# Shaping a nanobody against a GIY-YIG domain-containing protein

Our target is a GIY-YIG domain-containing protein from Pseudomonadota.

Here is its sequence, which may cover only one domain: MTNLETDWWVYLVRCSDQSLYTGVTTDLVRRVDEHNGRQPGGARYTRARRPVALVWSERCNSRSEAQRQEAAVRRLSRRQKDRLIDHGDPGVSV

And here is the starting nanobody, numbered sequentially along the chain: QVQLVESGGGSVQAGGSLRLSCAASGSIFSTNSMGWYRQAPGKQRELVAAIFSGGVEVYADFVKGRFTISRDNAKNTVYLQMNSLKPEDTAVYYCKANFRIGVRLRGDKIYWGQGTQVTVSS

The two are predicted to dock like this:
């Protein structure tokens, strides 16, 4: 896998119960499909709370950077996550 | 073409303060985020702090309230106020900017500065 051709993303999805799930991926569209059961995979948390929608994302240079950003985003308060969502661009339409 | 220019690095005694600046120049339609990373000799570059659209700030665990990131959107400049500096903070500090163009499918553009040395002596 070439470093320059692989995008890494940290992202938030909003679940059906309005809770937020933070994750990382190389492909936002595929990952949202996995969360919603349109492809195999996903996560236990979101499976119980479908449908989910992508509401925020940020591109990262590497998996390590994405994982560190994921940790930082997880520590944000709900108010702060809402501000990311309100002023951010989700990156793809879902 | 976008350039990021860091300034404000230097040498200080432990417990001291420094303020880093990073100015983005060139054609910029919008930035999704700006931030600071650091790299000490023999270590991987690591996140220090970032500021996203809407003014949301994130910090690495090791910061522990000692550093504050801020942004002046009119000048496309991000700042890092570094207080209570420790010898462990010695590193080259890099500015990063992440641009997002468009609202649907997009390729983010990521730019890095050349870095500014911060040295904290005991």
């Amino acid at each position: 896998m070439t470093n320059l051709e692989t995008d890494w993303w940290v992202y938030l999805v909003r679940c059906s119960d309005q809770s937020l799930y933070t994750g990382v991926t190389t492909d936002l569209v595929r990952r949202v499909d996995e969360h919603n059961g349109r492809q195999p995979g996903g996560a236990r948390y979101t499976r119980a709370r479908r449908p989910v929608a992508l509401v925020w994302s940020e591109r990262c240079n590497s998996r390590s950077e994405a994982q560190r950003q994921e940790a930082a985003v997880r520590r944000l308060s709900r108010r702060q996550k809402d501000r990311l969502i309100d002023h951010g661009d989700p990156g793809v339409s879902v | 073409q976008v350039q990021l220019v860091e300034s404000g690095g230097g040498s200080v005694q432990a417990g001291g303060s420094l303020r880093l600046s990073c100015a983005a120049s060139g054609s910029i339609f919008s930035t999704n985020s700006m931030g600071w990373y650091r790299q000490a000799p023999g270590k991987q570059r690591e996140l220090v702090a970032a500021i996203f659209s809407g003014g949301v700030e994130v910090y690495a665990d090791f910061v522990k309230g000692r550093f504050t990131i801020s942004r002046d959107n009119a000048k496309n400049t991000v700042y890092l106020q570094m207080n209570s500096l420790k010898p462990e903070d010695t590193a080259v500090y890099y500015c990063k900017a992440n641009f997002r163009i468009g609202v649907r499918l997009r390729g983010d553009k990521i730019y890095w500065g050349q870095g500014t040395q911060v040295t904290v002596s005991s």

All the structures and outcomes that follow are computed predictions, and none has been measured in an experiment.

## Step 1: D108Q

We begin in the binder's CDR3 with D108Q, a change that is expected to enhance affinity. Asp108 only rests against the target's Trp9. Glutamine keeps that contact, lies against target Arg59, and hydrogen-bonds to the backbone of Ser57 and Arg59, while its own backbone also bonds to Arg59. Nearby, binder Leu105 and Arg106 gain packing too. A longer, neutral side chain that can donate hydrogen bonds probably suits this strand better than a short acid. This design becomes the reference, our basis for comparison.

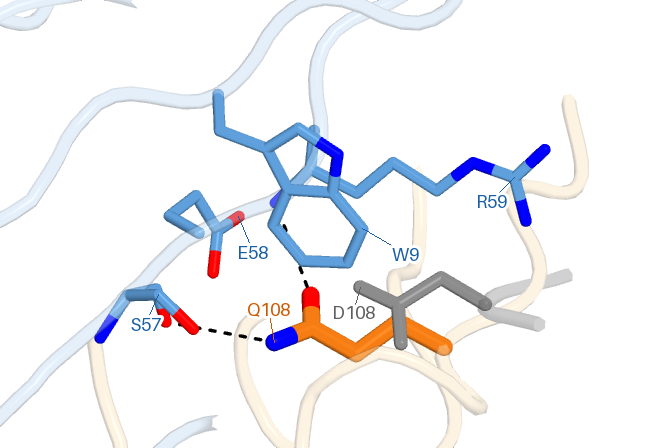
D108Q, with the old side chain in gray, the new one in orange, and target Trp9, Ser57, Glu58 and Arg59 in blue. Here and below, any dashes link polar atoms that lie close in one sampled model; a bond that most other predictions lack is treated as absent in the text.

## Step 2: I110E

Two residues along, I110E is expected to reduce affinity sharply. Ile110 lies across the target's Arg59, Cys60 and Asn61, and glutamate trades that packing for a salt bridge with Arg59. Binder Asn32, Ser53 and Gly54 also lose hydrogen bonds. The charge pair apparently cannot repay the lost surface contact, so we keep isoleucine.

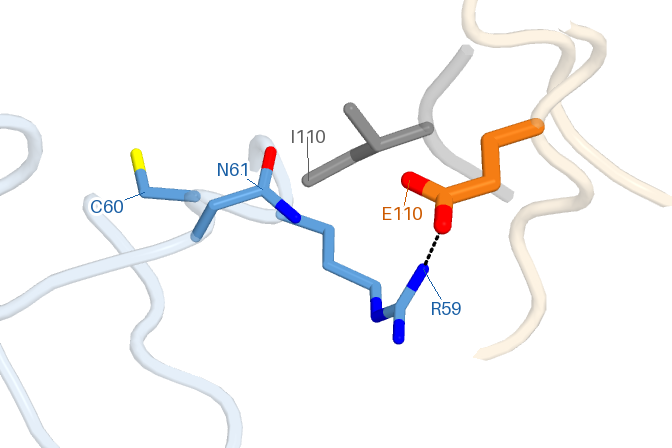
I110E beside target Arg59, Cys60 and Asn61.

## Step 3: V58I

Now we move to CDR2, where V58I is expected to enhance affinity. The binder's valine touches Ala72 and Leu76 of the target. Isoleucine holds both and reaches Gln69 as well, so the extra carbon seems to fill out the fit along the helix. Binder Leu105 loses its packing with target Trp56 and Pro90, but the balance is favorable, and V58I joins D108Q in the reference.

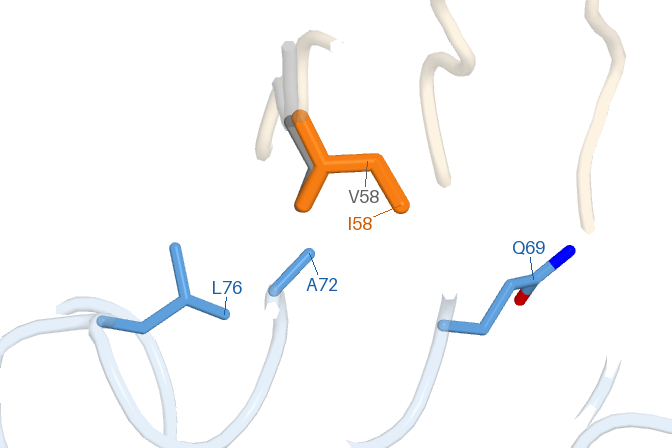
V58I with target Gln69, Ala72 and Leu76.

## Step 4: N32R

In CDR1, N32R is expected to leave affinity about the same. Asn32 hydrogen-bonds to the target's Glu58 and to the backbone of Ser57 and Asp89. Arginine keeps the Ser57 bond and exchanges the others for packing and a backbone bond at target Gly88, while binder Leu105 picks up contacts. Gains and losses may simply cancel. Asn32 stays.

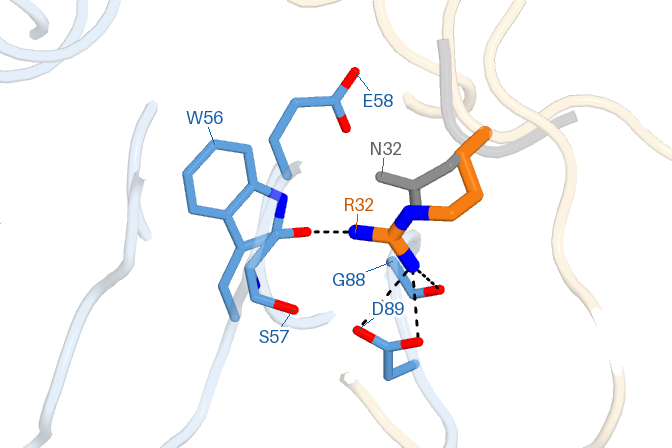
N32R among target Trp56, Ser57, Glu58, Gly88 and Asp89.

## Step 5: G55L

What about G55L, in CDR2? It is expected to reduce affinity greatly. Gly55 only grazes the target's Arg83, and leucine settles against it. But look farther away: binder Ile110 comes off target Cys60 and Asn61, and binder Trp112 loses its hydrogen bond to Asn61. Glycine may allow a loop shape that seats the rest of the binder, and we retain it.

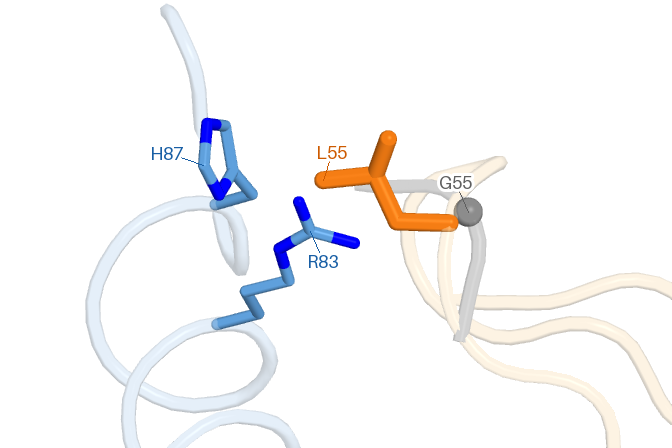
G55L near target Arg83 and His87.

## Step 6: N98H

Back in CDR3, we try N98H, which is expected to reduce affinity by a wide margin. Like asparagine, histidine touches and hydrogen-bonds to the target's Glu58 and bonds to the Arg59 backbone. It even adds packing with Arg59. Yet the pose moves, binder Asn32 loses its bonds to target Ser57 and Glu58, and binder Arg106 leaves target Trp9. The ring probably fits only at its neighbors' expense. The reference keeps Asn98.

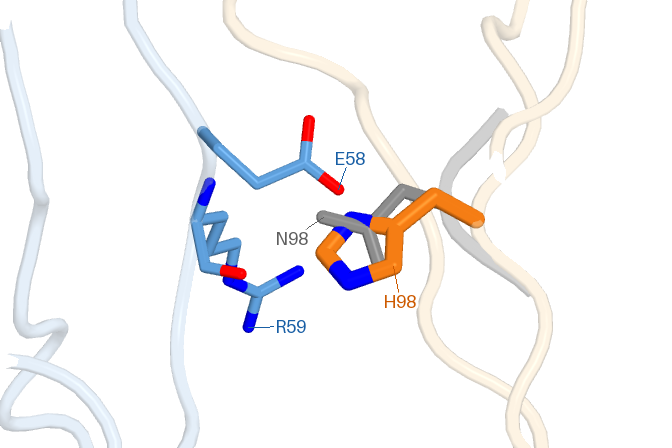
N98H alongside target Glu58 and Arg59.

## Step 7: S33L

The CDR1 change S33L is expected to reduce affinity steeply. Ser33 hydrogen-bonds to the target's Glu58, whereas leucine can only lean on it. Binder Asn32 also loses its bond to target Ser57, and binder Asp61 its salt bridge with target Arg75. Covering a carboxylate with a bulkier, nonpolar group while removing its partner is a likely cost, so serine remains.

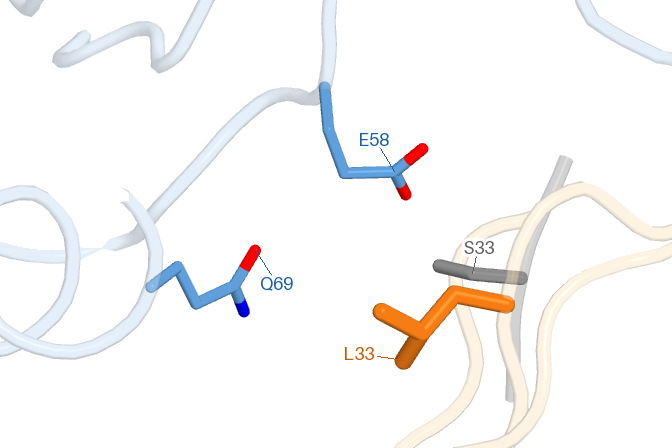
S33L with target Glu58 and Gln69.

## Step 8: L105I

With L105I in CDR3, affinity is expected to hold roughly steady. Leu105 now sits against the target's Val29, and isoleucine touches both Val29 and Leu54. This residue has switched partners from one design to another, which suggests a loosely held stretch of loop where extra contact earns little. We stay with leucine.

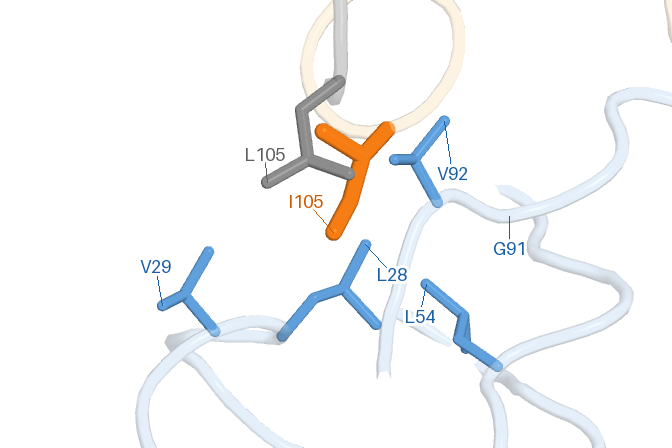
L105I and target Leu28, Val29, Leu54, Gly91 and Val92.

## Step 9: R100L

Also in CDR3, R100L is expected to enhance affinity. Arg100 hydrogen-bonds to the backbone of the target's Gly88 and rests on Asp89. Leucine keeps only the Asp89 contact, and binder Arg106 loses touch with target Trp9. The contacts don't explain the gain, although a less flexible side chain might cost less to hold in place. The reference now carries D108Q, V58I and R100L.

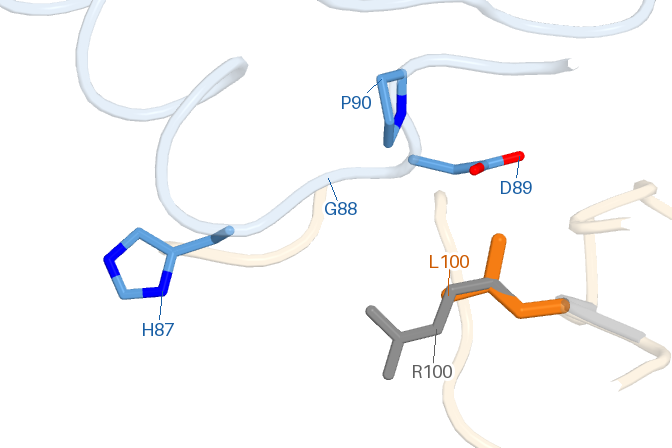
R100L beside target His87, Gly88, Asp89 and Pro90.

## Step 10: K96H

At the base of CDR3, K96H is expected to reduce affinity. Lys96 forms a salt bridge with the target's Glu65 and a hydrogen bond to the Arg59 backbone. Histidine gives these up for a bond to target Asn61, which loses its bond with binder Trp112. Being shorter and mostly neutral, histidine is presumably a poor stand-in for lysine's charged tip. Lys96 stays.

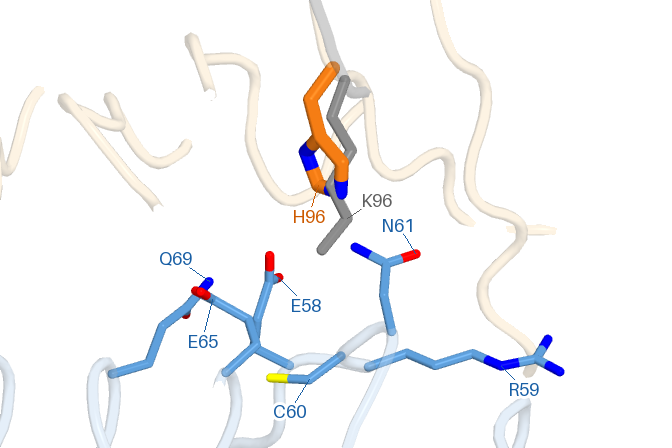
K96H among target residues including Arg59, Asn61 and Glu65.

## Step 11: I101L

Next is I101L in CDR3, where we expect essentially unchanged affinity. Neither side chain makes lasting contact with the target, which probably explains the indifference. Binder Gln108 drops a hydrogen bond to target Ser57 at no evident cost. We leave the reference as it is.

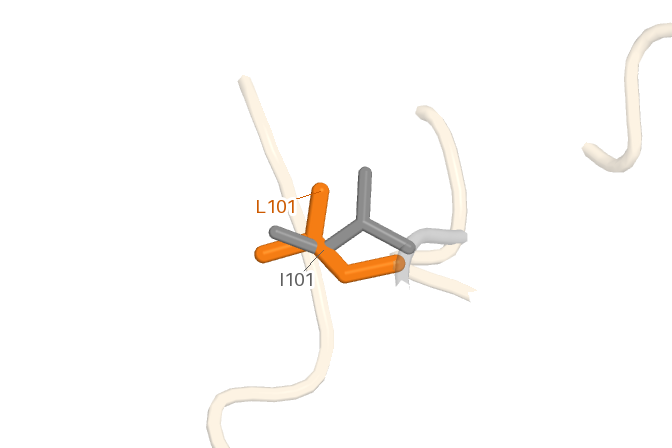
I101L, with no target residue near enough to be drawn.

## Step 12: Q108L

We return to position 108 with Q108L, and this is expected to reduce affinity substantially. In the reference, Gln108 fits against the target's Trp9, Glu58 and Arg59, and hydrogen-bonds to the backbone of Ser57 and Arg59 and the side chains of Ser57 and Asp89. Leucine merely touches Asp89, with the bond from its own backbone to Arg59 surviving. That points to the amide as the useful feature, and we keep it.

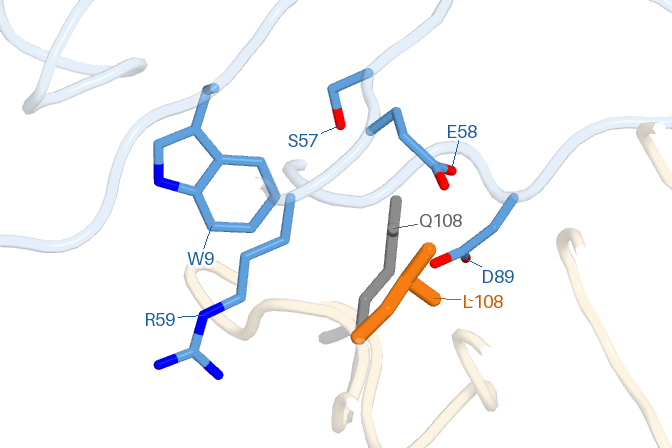
Q108L with target Trp9, Ser57, Glu58, Arg59 and Asp89.

## Step 13: N98D

Consider N98D, which turns an amide into an acid. It is expected to reduce affinity severely. No reliable pose emerges, so we can reason only from the old contacts. Asn98 bonds to the target's Glu58 and the Arg59 backbone. Aspartate would remove the side chain's hydrogen-bond donor and probably repel Glu58. Asparagine remains.

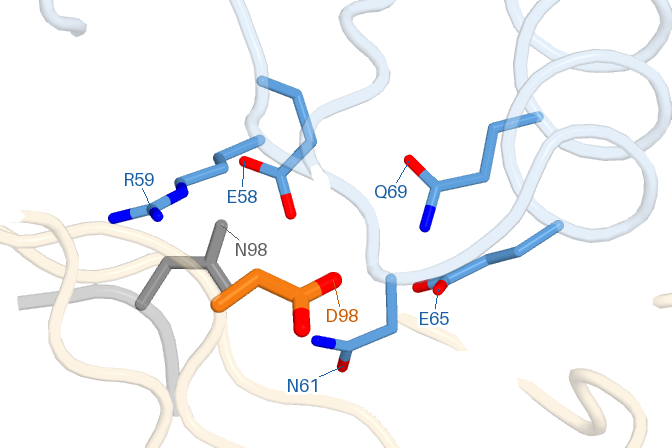
N98D laid onto the earlier design's pose, with target Glu58, Arg59, Asn61, Glu65 and Gln69.

## Step 14: S33R

Then comes S33R, which is expected to reduce affinity greatly. Arginine replaces serine's hydrogen bond to the target's Glu58 with packing and a salt bridge. That sounds attractive, but next door, binder Asn32 loses its bonds to target Ser57, Glu58 and Asp89. Leucine also disturbs Asn32, so position 33 seems to need a small side chain. We keep serine.

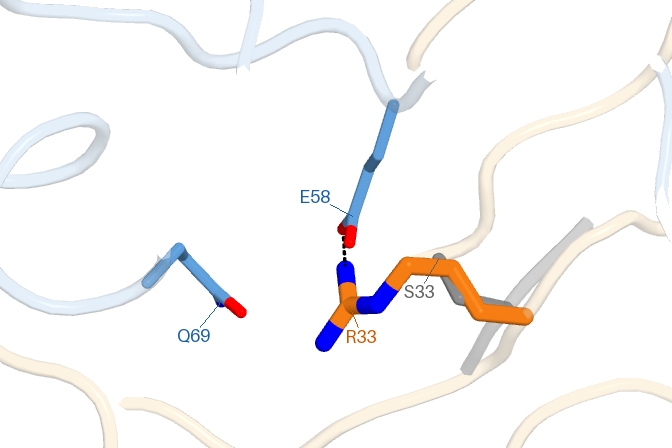
S33R near target Glu58 and Gln69.

## Step 15: V56L

In CDR2, V56L is expected to reduce affinity sharply. Both side chains sit against the target's Leu76, Gln80 and Leu84, and the visible loss is that binder Ile58 no longer reaches Leu76. Leucine may crowd this shared patch, though the contacts hardly account for so large a drop. Val56 stays.

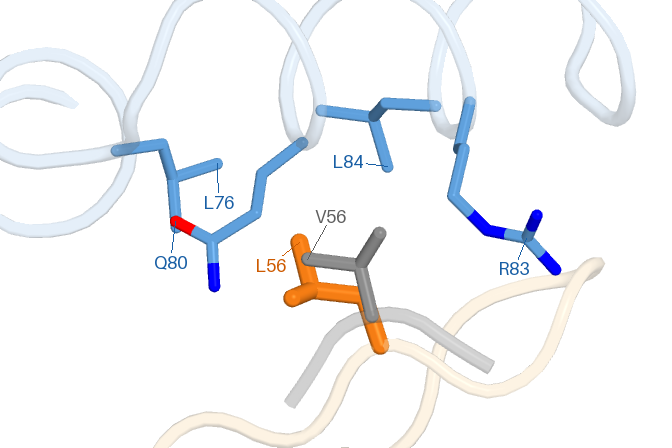
V56L with target Leu76, Gln80, Arg83 and Leu84.

## Step 16: Q108K

How does Q108K fare? It is expected to reduce affinity by a large amount. Lysine still bonds to the backbone of the target's Ser57, and its own backbone to Arg59, but glutamine's other bonds and its packing disappear. Binder Asn32 and Ser53 lose contacts as well. An amide both donates and accepts hydrogen bonds, which may be why aspartate, leucine and lysine all fall short. The reference keeps Gln108.

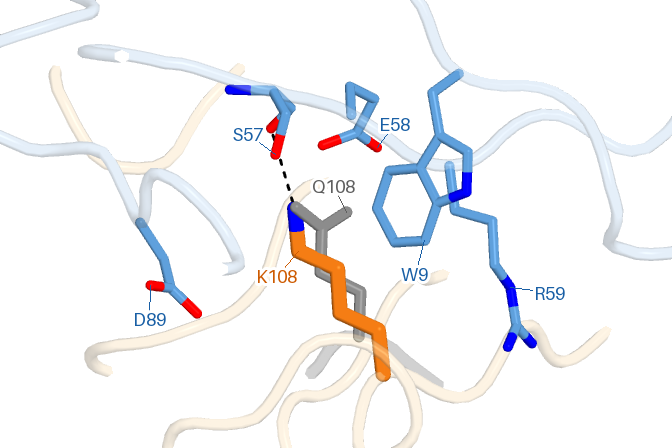
Q108K beside target Trp9, Ser57, Glu58, Arg59 and Asp89.

## Step 17: Y59V

The CDR2 change Y59V is expected to make little difference to affinity. Tyr59 just brushes the target's Arg75, and valine has no persistent partner, so the ring seems dispensable at the interface. Binder Ile58 again loses target Leu76, suggesting that this loss alone does not explain V56L. We retain tyrosine.

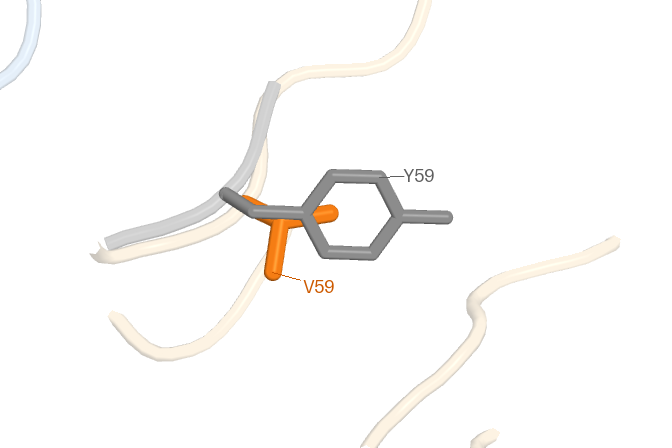
Y59V, with no target residue close enough to show.

## The design with V58I, R100L and D108Q

Our best design carries V58I, R100L and D108Q, which together are expected to enhance affinity greatly over the start. Its interface is predicted with confidence.

Here is its sequence: QVQLVESGGGSVQAGGSLRLSCAASGSIFSTNSMGWYRQAPGKQRELVAAIFSGGVEIYADFVKGRFTISRDNAKNTVYLQMNSLKPEDTAVYYCKANFLIGVRLRGQKIYWGQGTQVTVSS

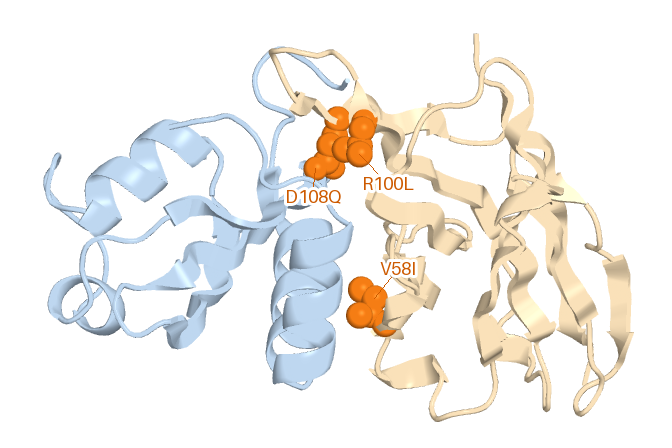
The whole final complex, with the target in pale blue, the binder in pale orange, and the side chains from V58I, R100L and D108Q as orange spheres.

## What this target wants from a binder

The predictions favor well-fitted polar groups along the target's strand from Ser57 to Arg59. The binder's Asn32, Ser33 and Asn98 surround target Glu58, and its Gln108 bonds to the strand's backbone. That means a small hydroxyl at 33 and neutral amides at 98 and 108, while 32 also tolerates arginine. Alongside them, binder Lys96 supplies a positive charge for target Glu65, and binder Ile110 gives nonpolar cover to target Arg59 through Asn61.

On the helical side, the predictions favor beta-branched hydrophobic residues: binder Val56 against target Leu76, Gln80 and Leu84, and binder Ile58 against target Gln69, Ala72 and Leu76. The binder's Tyr37, Phe52 and Asp61 also take part in the interface, though they remain untested. Leucine is preferred to arginine at binder position 100, and the changes tried at 59, 101 and 105 matter little.

What should we avoid in the binder? The predictions go against extra bulk at 33, 55, 56 and 98, and against acids at 98, 108 and 110. Above all, they favor keeping the hydrogen bonds around the target's Glu58 intact over adding a salt bridge that disturbs them.